The starting design is a 112-residue nanobody modelled against a DUF4440 domain-containing protein from Alphaproteobacteria. Every structure and outcome here comes from computation, and nothing has been measured.

Target sequence: MNNHDAKELLRVYEQYMACFLANDMDGINSLVTFPITYIADGQAKQLYSFPITPKEMMESKAWDTTIDVQTHVHGVNSSKGHIVSSGTRIRKDQSIIEKYTAFYAFTKTNNCWKMFAISDVILDLQVS

Starting nanobody: EVQLVESGGGLVQAGGSLRLSCVASGITLSGRILAWYRQPPGNERDWVATIYEEKKYYADSVKGRFTVSRDNAKNTLYLQMNSLEPEDTATYYCWDFRNNIWGQGTLVTVSS

Backbone model:
Amino acid sequence: MNNHDAKELLRVYEQYMACFLANDMDGINSLVTFPITYIADGQAKQLYSFPITPKEMMESKAWDTTIDVQTHVHGVNSSKGHIVSSGTRIRKDQSIIEKYTAFYAFTKTNNCWKMFAISDVILDLQVS
Amino acid sequence: EVQLVESGGGLVQAGGSLRLSCVASGITLSGRILAWYRQPPGNERDWVATIYEEKKYYADSVKGRFTVSRDNAKNTLYLQMNSLEPEDTATYYCWDFRNNIWGQGTLVTVSS
């Protein structure tokens, strides 16, 4: 595993998180290859818009920010990499909305890392 | 061991300026997602600004008036607040996303 590639990929993932926390959809979209594959509810769907948006999360769940995030690169080379990340979504009063884990696949084309698949799991009902 | 300490708050007249500082110890701020939040008296905490690498993001209510910056050599995060309004009155907190660590806060009071 190339430590340089892992460091680059982690940096791109953290840029995605910075955009997400700031409700910057243009920034998020710039880090994605569309169509993106969204894997949820036993299905894989090809989407032409990002499936998990901060705006919808704020409006539907009263999301304020995400805490206790743990992020790991799980395999990377010069053209492809995998990230698994988990976190806790909270409201402004710091009450917990849900806990999640998500898998992200990235590809590097023209020296630019972009996300092309995402699979998430909401853990709220099964987290102790 | 890891601490974030805010300073620079105080009383200021509407239209004035303040610069807040957040000094970190026990961690290095370089390469981290860092943010400013504020909590108006009797209200919930609101996001103000985020910085990551060279990218800076602001809440709509402060765009054009506030600037977030970081000095890696001093391990310090800054918030420059210009054209202050009474609605900016709040306790301001810095936040390190990776460790979920908050400072103790610094109070800014903007009088009309």

Residues are numbered sequentially along each chain, without an antibody numbering scheme.

The binder's Ile33 (CDR1), Tyr52, Glu53 and Tyr57 (CDR2), and Phe97 (CDR3) lie along the target's helical stretch from Arg11 to Ala22. Its Asn100 meets target Ile67 on a strand, while framework Arg45 and Asp46 form salt bridges with target Asp64 and Lys92. This is the first lead, and each design modifies the current lead.

## Design 1

Binder Tyr52 hydrogen-bonds to the backbone of target Arg11 and rests on Glu14, Gln15 and Ala18, while Tyr57 contacts target Ala22 and Asp24. What does Y52F+Y57I do?

Prediction: The pair is expected to help and becomes the current lead. Phe52 loses the hydrogen bond but keeps the packing, suggesting that the ring matters more than the hydroxyl. Ile57 adds target Cys19, and binder Lys55 gains a salt bridge to target Asp24.

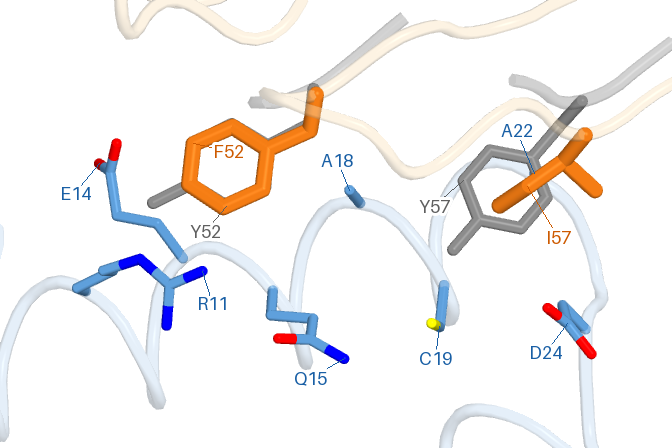
Y52F+Y57I beside target Arg11, Ala18, Cys19 and Asp24, with old side chains gray, new ones orange and target residues blue. Only one of the repeated predictions is pictured each time, with dashes for its possible hydrogen bonds; some don't hold up in repeat predictions, and the text doesn't count them.

## Design 2

Binder Thr50 grazes target Ala18 and Ala22, and Phe97 lies against target Met17, Leu21 and Val69. How does T50N+F97I fare?

Prediction: It is a far poorer predicted binder, with no reliable placement. Isoleucine may cover that hydrophobic patch less well than a ring, though Asn50 could also be responsible.

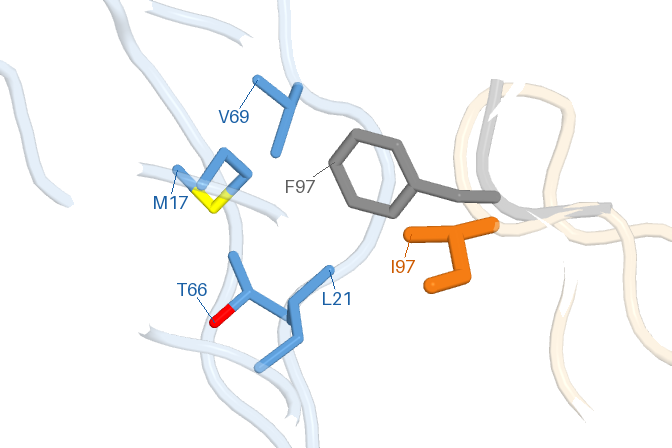
F97I overlaid on the earlier pose, with target Met17, Leu21 and Val69.

## Design 3

Binder Gly31 is only just in reach of target Glu14, while Ile57 covers target Cys19, Ala22 and Asp24. What follows from G31I+I57R?

Prediction: The predicted effect is strongly negative, and the binding position becomes uncertain. Arginine may suit the nonpolar Cys19 and Ala22 poorly despite the nearby acid, or losing glycine may strain CDR1.

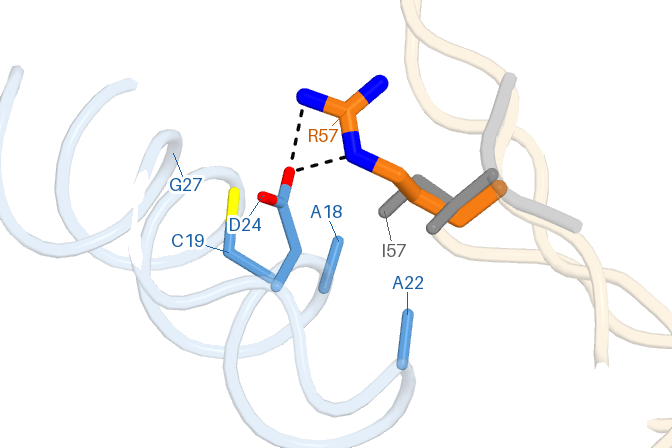
I57R near target Cys19, Ala22 and Asp24.

## Design 4

Binder Phe52 and Phe97 both press on the target helix, and Arg98 brushes target Glu14. What is the effect of F52G+F97Q+R98Y?

Prediction: The combination is predicted to be very damaging, leaving no dependable pose. Removing both phenyl rings probably sacrifices much nonpolar packing, and the role of Tyr98 cannot be separated out.

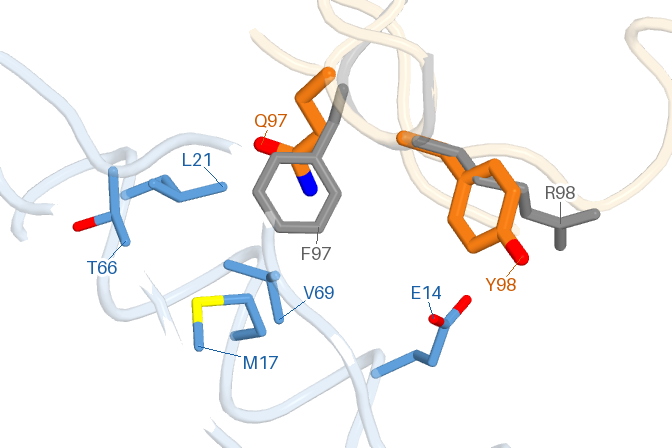
F97Q+R98Y superimposed on the earlier pose, near target Glu14, Met17 and Leu21.

## Design 5

Binder Ile33 sits on target Met17 and Ala18, near Phe97 on target Met17, Leu21 and Val69. How does I33L+F97V compare?

Prediction: It is expected to hurt. The nanobody docks differently, with Leu33 on target Ala18, Cys19 and Ala22, and Val97 merely skimming Gln15 and Ala18. Both leave Met17, suggesting that shape matters here as well as hydrophobicity.

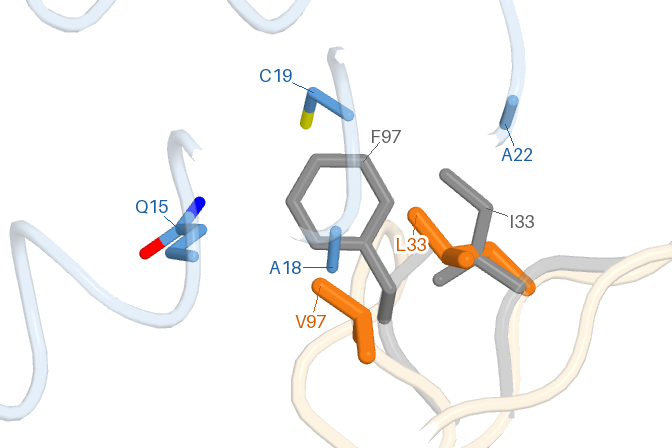
I33L+F97V by target Gln15, Ala18, Cys19 and Ala22, with the old binder overlaid on the new pose.

## Design 6

Binder Ile57 meets target Cys19, Ala22 and Asp24, while Trp95 lightly touches target Leu21 and Thr65 to Ile67. What happens with I57L+W95F?

Prediction: This is a much poorer predicted binder, without a trustworthy pose. The contacts do not explain so large a loss from such conservative replacements.

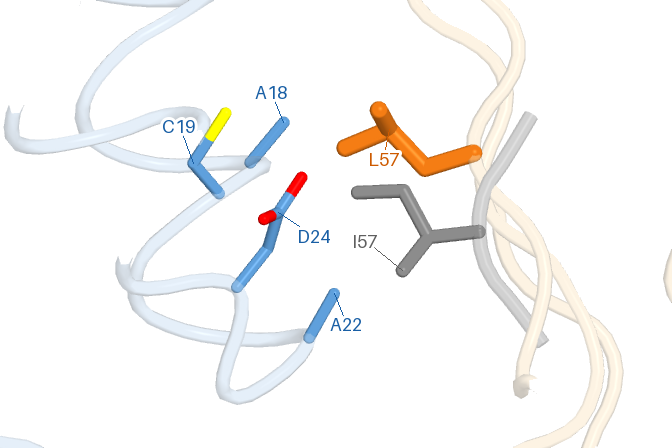
I57L alongside target Ala18, Cys19, Ala22 and Asp24.

## Design 7

Binder Gly31 grazes target Glu14, Ile33 contacts target Met17 and Ala18, and Glu53 forms a salt bridge with target Arg11. What does G31R+I33V+E53L bring?

Prediction: It is expected to hurt badly, and no convincing placement emerges. The shorter Val33 may weaken helix packing, but the other replacements could contribute.

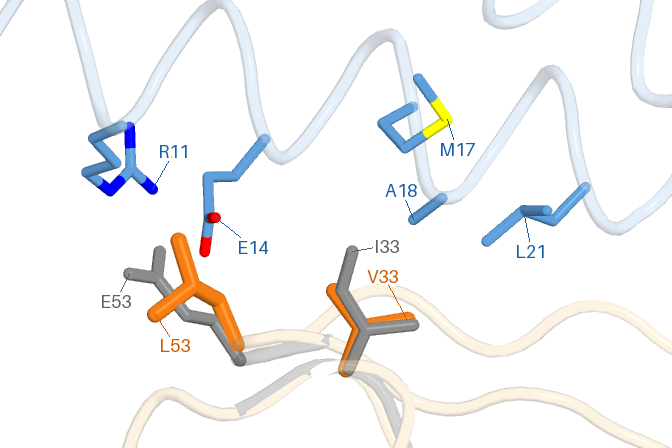
I33V+E53L laid over the earlier pose, with target Arg11, Met17 and Ala18.

## Design 8

Binder Ile57 rests on target Cys19, Ala22 and Asp24, Phe97 covers the Met17 patch, and Arg98 brushes target Glu14. How does I57W+F97Y+R98H fare?

Prediction: The set is predicted to be advantageous and becomes the current lead. Trp57 adds target Ala18 and a hydrogen bond to Asp24, Tyr97 keeps the hydrophobic contacts, and His98 packs against and hydrogen-bonds to target Glu14. Together, these gains apparently outweigh binder Lys55 losing its salt bridge.

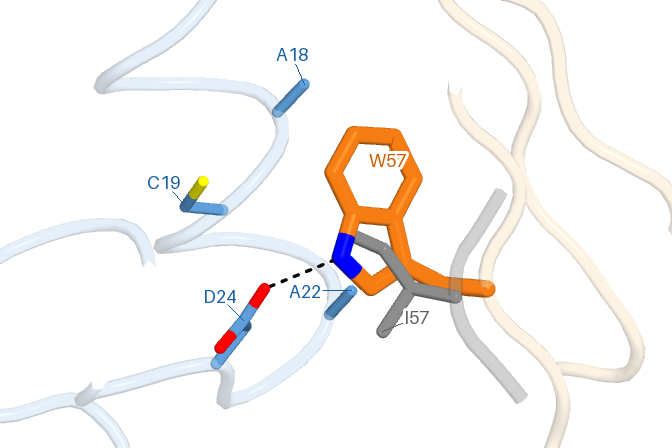
I57W with target Ala18, Cys19, Ala22 and Asp24.

## Design 9

Binder Glu53 pairs with target Arg11, and His98 hydrogen-bonds to target Glu14. What comes of E53K+H98M?

Prediction: The predicted effect is sharply negative. Lys53 hardly reaches Arg11, plausibly because like charges repel. Met98 turns to target Met17 and Val69, so both polar links are gone.

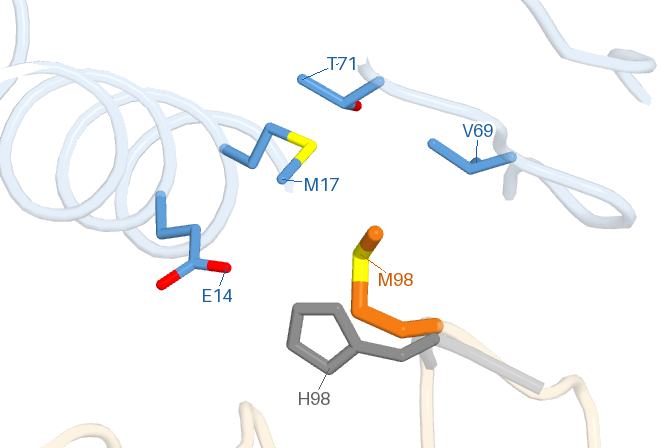
H98M among target Glu14, Met17 and Val69.

## Design 10

Binder Phe52 covers target Glu14, Gln15 and Ala18, while Trp57 spans target Ala18, Cys19, Ala22 and Asp24. What does F52V+W57L do?

Prediction: It is predicted to be highly damaging. Both new residues keep the same neighbors and binder Lys55 reaches target Cys19, but the hydrogen bond to Asp24 disappears. The smaller side chains probably bury less surface.

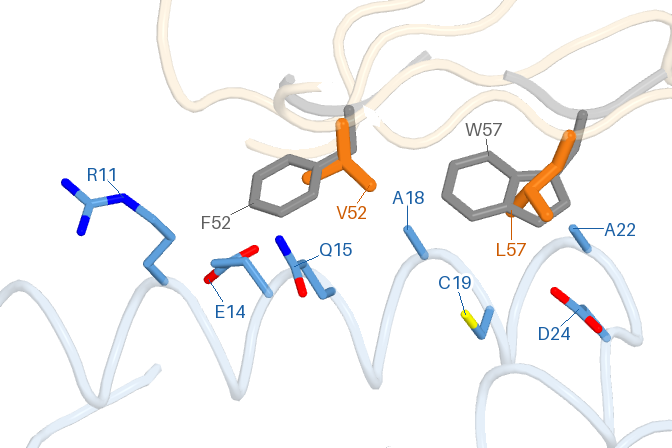
F52V+W57L beside target Glu14, Gln15, Ala18 and Asp24.

## Design 11

Binder Ile33 lies on target Met17 and Ala18, Phe52 on Glu14, Gln15 and Ala18, and Glu53 on Arg11. How does I33T+F52L+E53I compare?

Prediction: It is a far poorer predicted binder. Thr33 gains hydrogen bonds to target Glu14 but leaves Met17, Leu52 keeps its neighbors, and Ile53 makes no lasting contact. The new bonds seem unable to repay the lost packing and hold on Arg11.

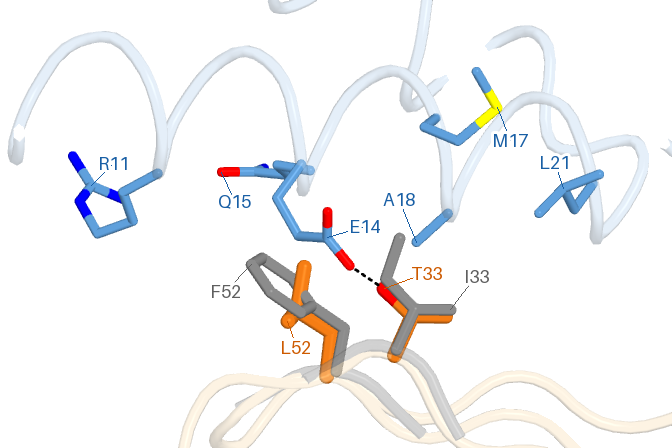
I33T+F52L near target Glu14, Gln15, Met17 and Ala18.

## Design 12

Binder Ile33 and Phe52 share target Ala18, with Ile33 also reaching Met17. What follows from I33V+F52L?

Prediction: The pair is expected to hurt greatly. Val33 loses Met17, and although Leu52 keeps its neighbors, binder Glu53 leaves target Arg11 and His98 stops packing on Glu14. Binder Trp95 gains contact with target Ile67, and Tyr97 hydrogen-bonds to Glu14 and the Asp68 backbone. These apparently cannot offset a looser fit on the helix.

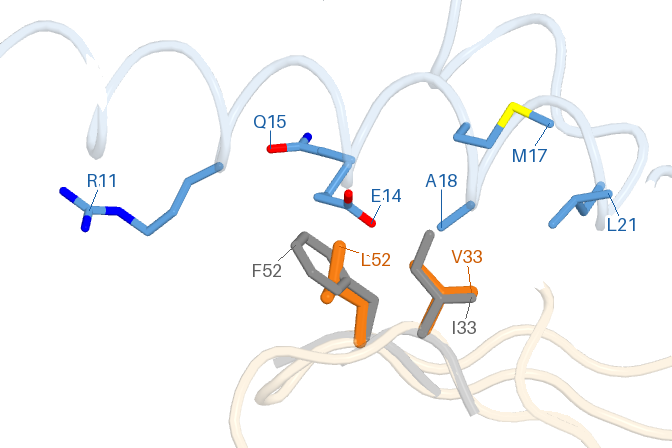
I33V+F52L with target Arg11, Glu14, Met17 and Ala18.

## Design 13

Binder Phe52 rests on the target helix, Tyr97 covers target Met17, Leu21 and Val69, and His98 binds Glu14. What is the effect of F52L+Y97S+H98F?

Prediction: The predicted effect is negative, and the pose shifts. Leu52 moves to target Ala18 and Leu21, Ser97 retains only Val69, and Phe98 meets Tyr13, Glu14, Met17 and Thr71. The new ring may partly compensate for the two removed.

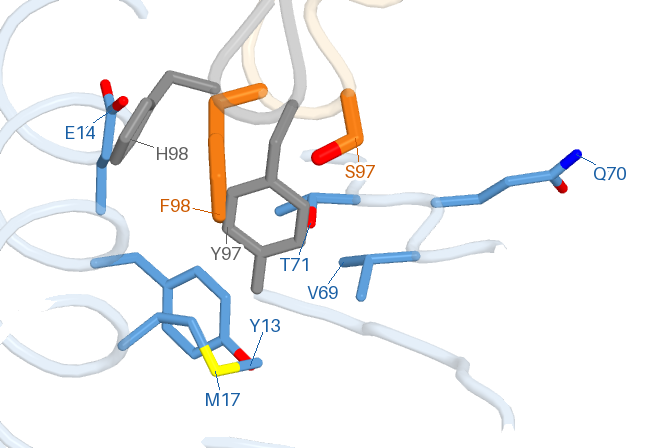
Y97S+H98F near target Tyr13, Met17 and Val69, with the old binder superimposed on the new pose.

## Design 14

Binder Glu53 has its salt bridge to target Arg11, and Lys55 leans on target Gln15. What happens with E53N+K55Y?

Prediction: It is predicted to be tolerated, with essentially no change, so the current lead stays. Asn53 only brushes Arg11, while Tyr55 packs against and hydrogen-bonds to Gln15. Either the salt bridge is dispensable or the new bond balances its loss.

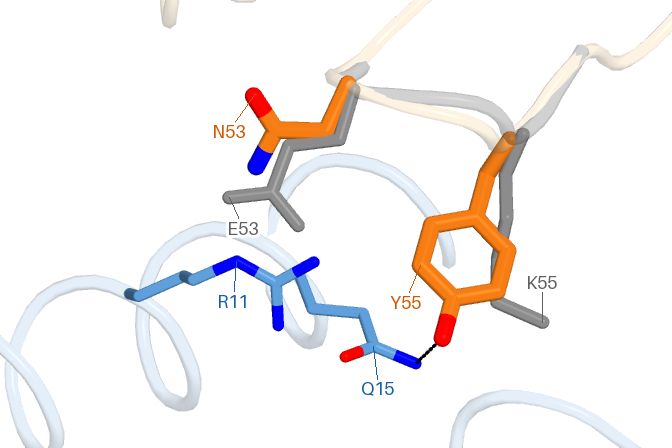
E53N+K55Y beside target Arg11 and Gln15.

## Design 15

Binder Ile33 contacts target Met17 and Ala18, and Asn100 touches target Ile67. How does I33F+N100R fare?

Prediction: It is predicted to be severely damaging, with no credible docking position. Phenylalanine may crowd the helix, or arginine may sit poorly against the nonpolar Ile67.

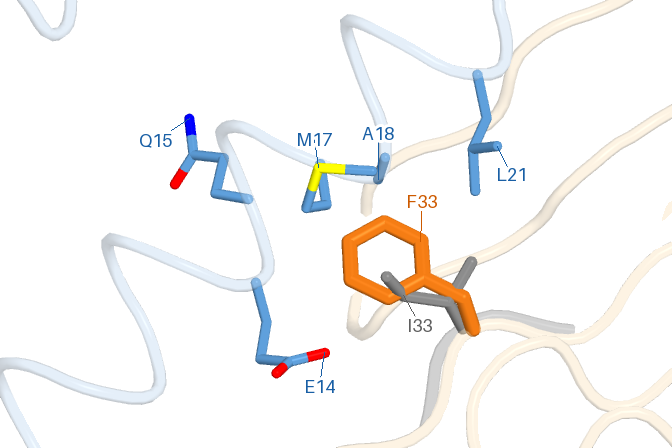
I33F overlaid on the earlier pose, by target Glu14, Met17 and Ala18.

## Design 16

Binder Glu53 packs against and pairs with target Arg11, while Lys55 touches target Gln15. What does E53W+K55S do?

Prediction: It is a better predicted binder and becomes the current lead. Trp53 lies against Arg11, Ser55 hydrogen-bonds to Gln15, and the binder's unchanged Glu54 takes over the salt bridge. Arg11 thus gets both a ring and an opposite charge, a plausible source of the gain.

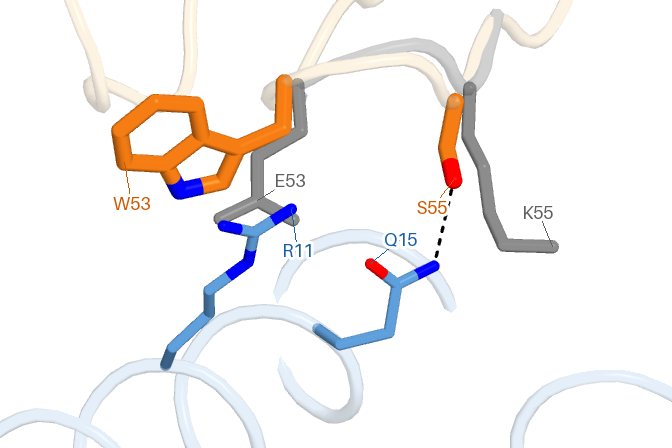
E53W+K55S next to target Arg11 and Gln15.

## What the predictions favor

Design 16 is the best overall, a far better predicted binder than the start, with a confidently modelled interface. It carries Y52F+E53W+K55S+Y57W+F97Y+R98H.

Final sequence: EVQLVESGGGLVQAGGSLRLSCVASGITLSGRILAWYRQPPGNERDWVATIFWESKWYADSVKGRFTVSRDNAKNTLYLQMNSLEPEDTATYYCWDYHNNIWGQGTLVTVSS

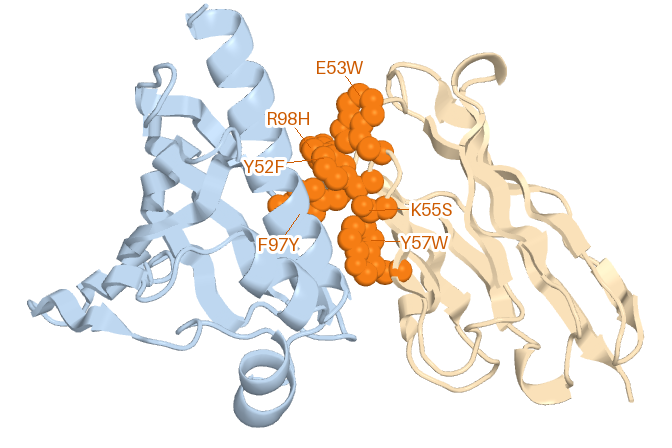
The final complex, with the target pale blue, the binder pale orange and side chains that differ from the start as orange spheres.

Because replacements always came in groups, preferences at single positions are inferences. The predictions favor covering the target helix with rings: binder Phe52 over target Glu14, Gln15 and Ala18, and Phe or Tyr at 97 over Met17, Leu21 and Val69. At binder position 57, tryptophan offers both packing and a hydrogen bond to target Asp24, though isoleucine also appears in an improved design. Binder Ile33 is best kept, since every design replacing it is predicted to be poorer.

Along the polar edge, the predictions favor binder Trp53 and Glu54 at target Arg11, a hydrogen-bonding residue at 55 for Gln15, and His98 beside Glu14. Unchanged binder Trp47, Asp46, Trp95 and Asn100 add contacts with target Ala22, Lys92, Thr65 and Ile67, respectively.

The predictions argue against nonaromatic residues at binder positions 52 and 97, leucine or arginine at 57, and a positive charge facing target Arg11.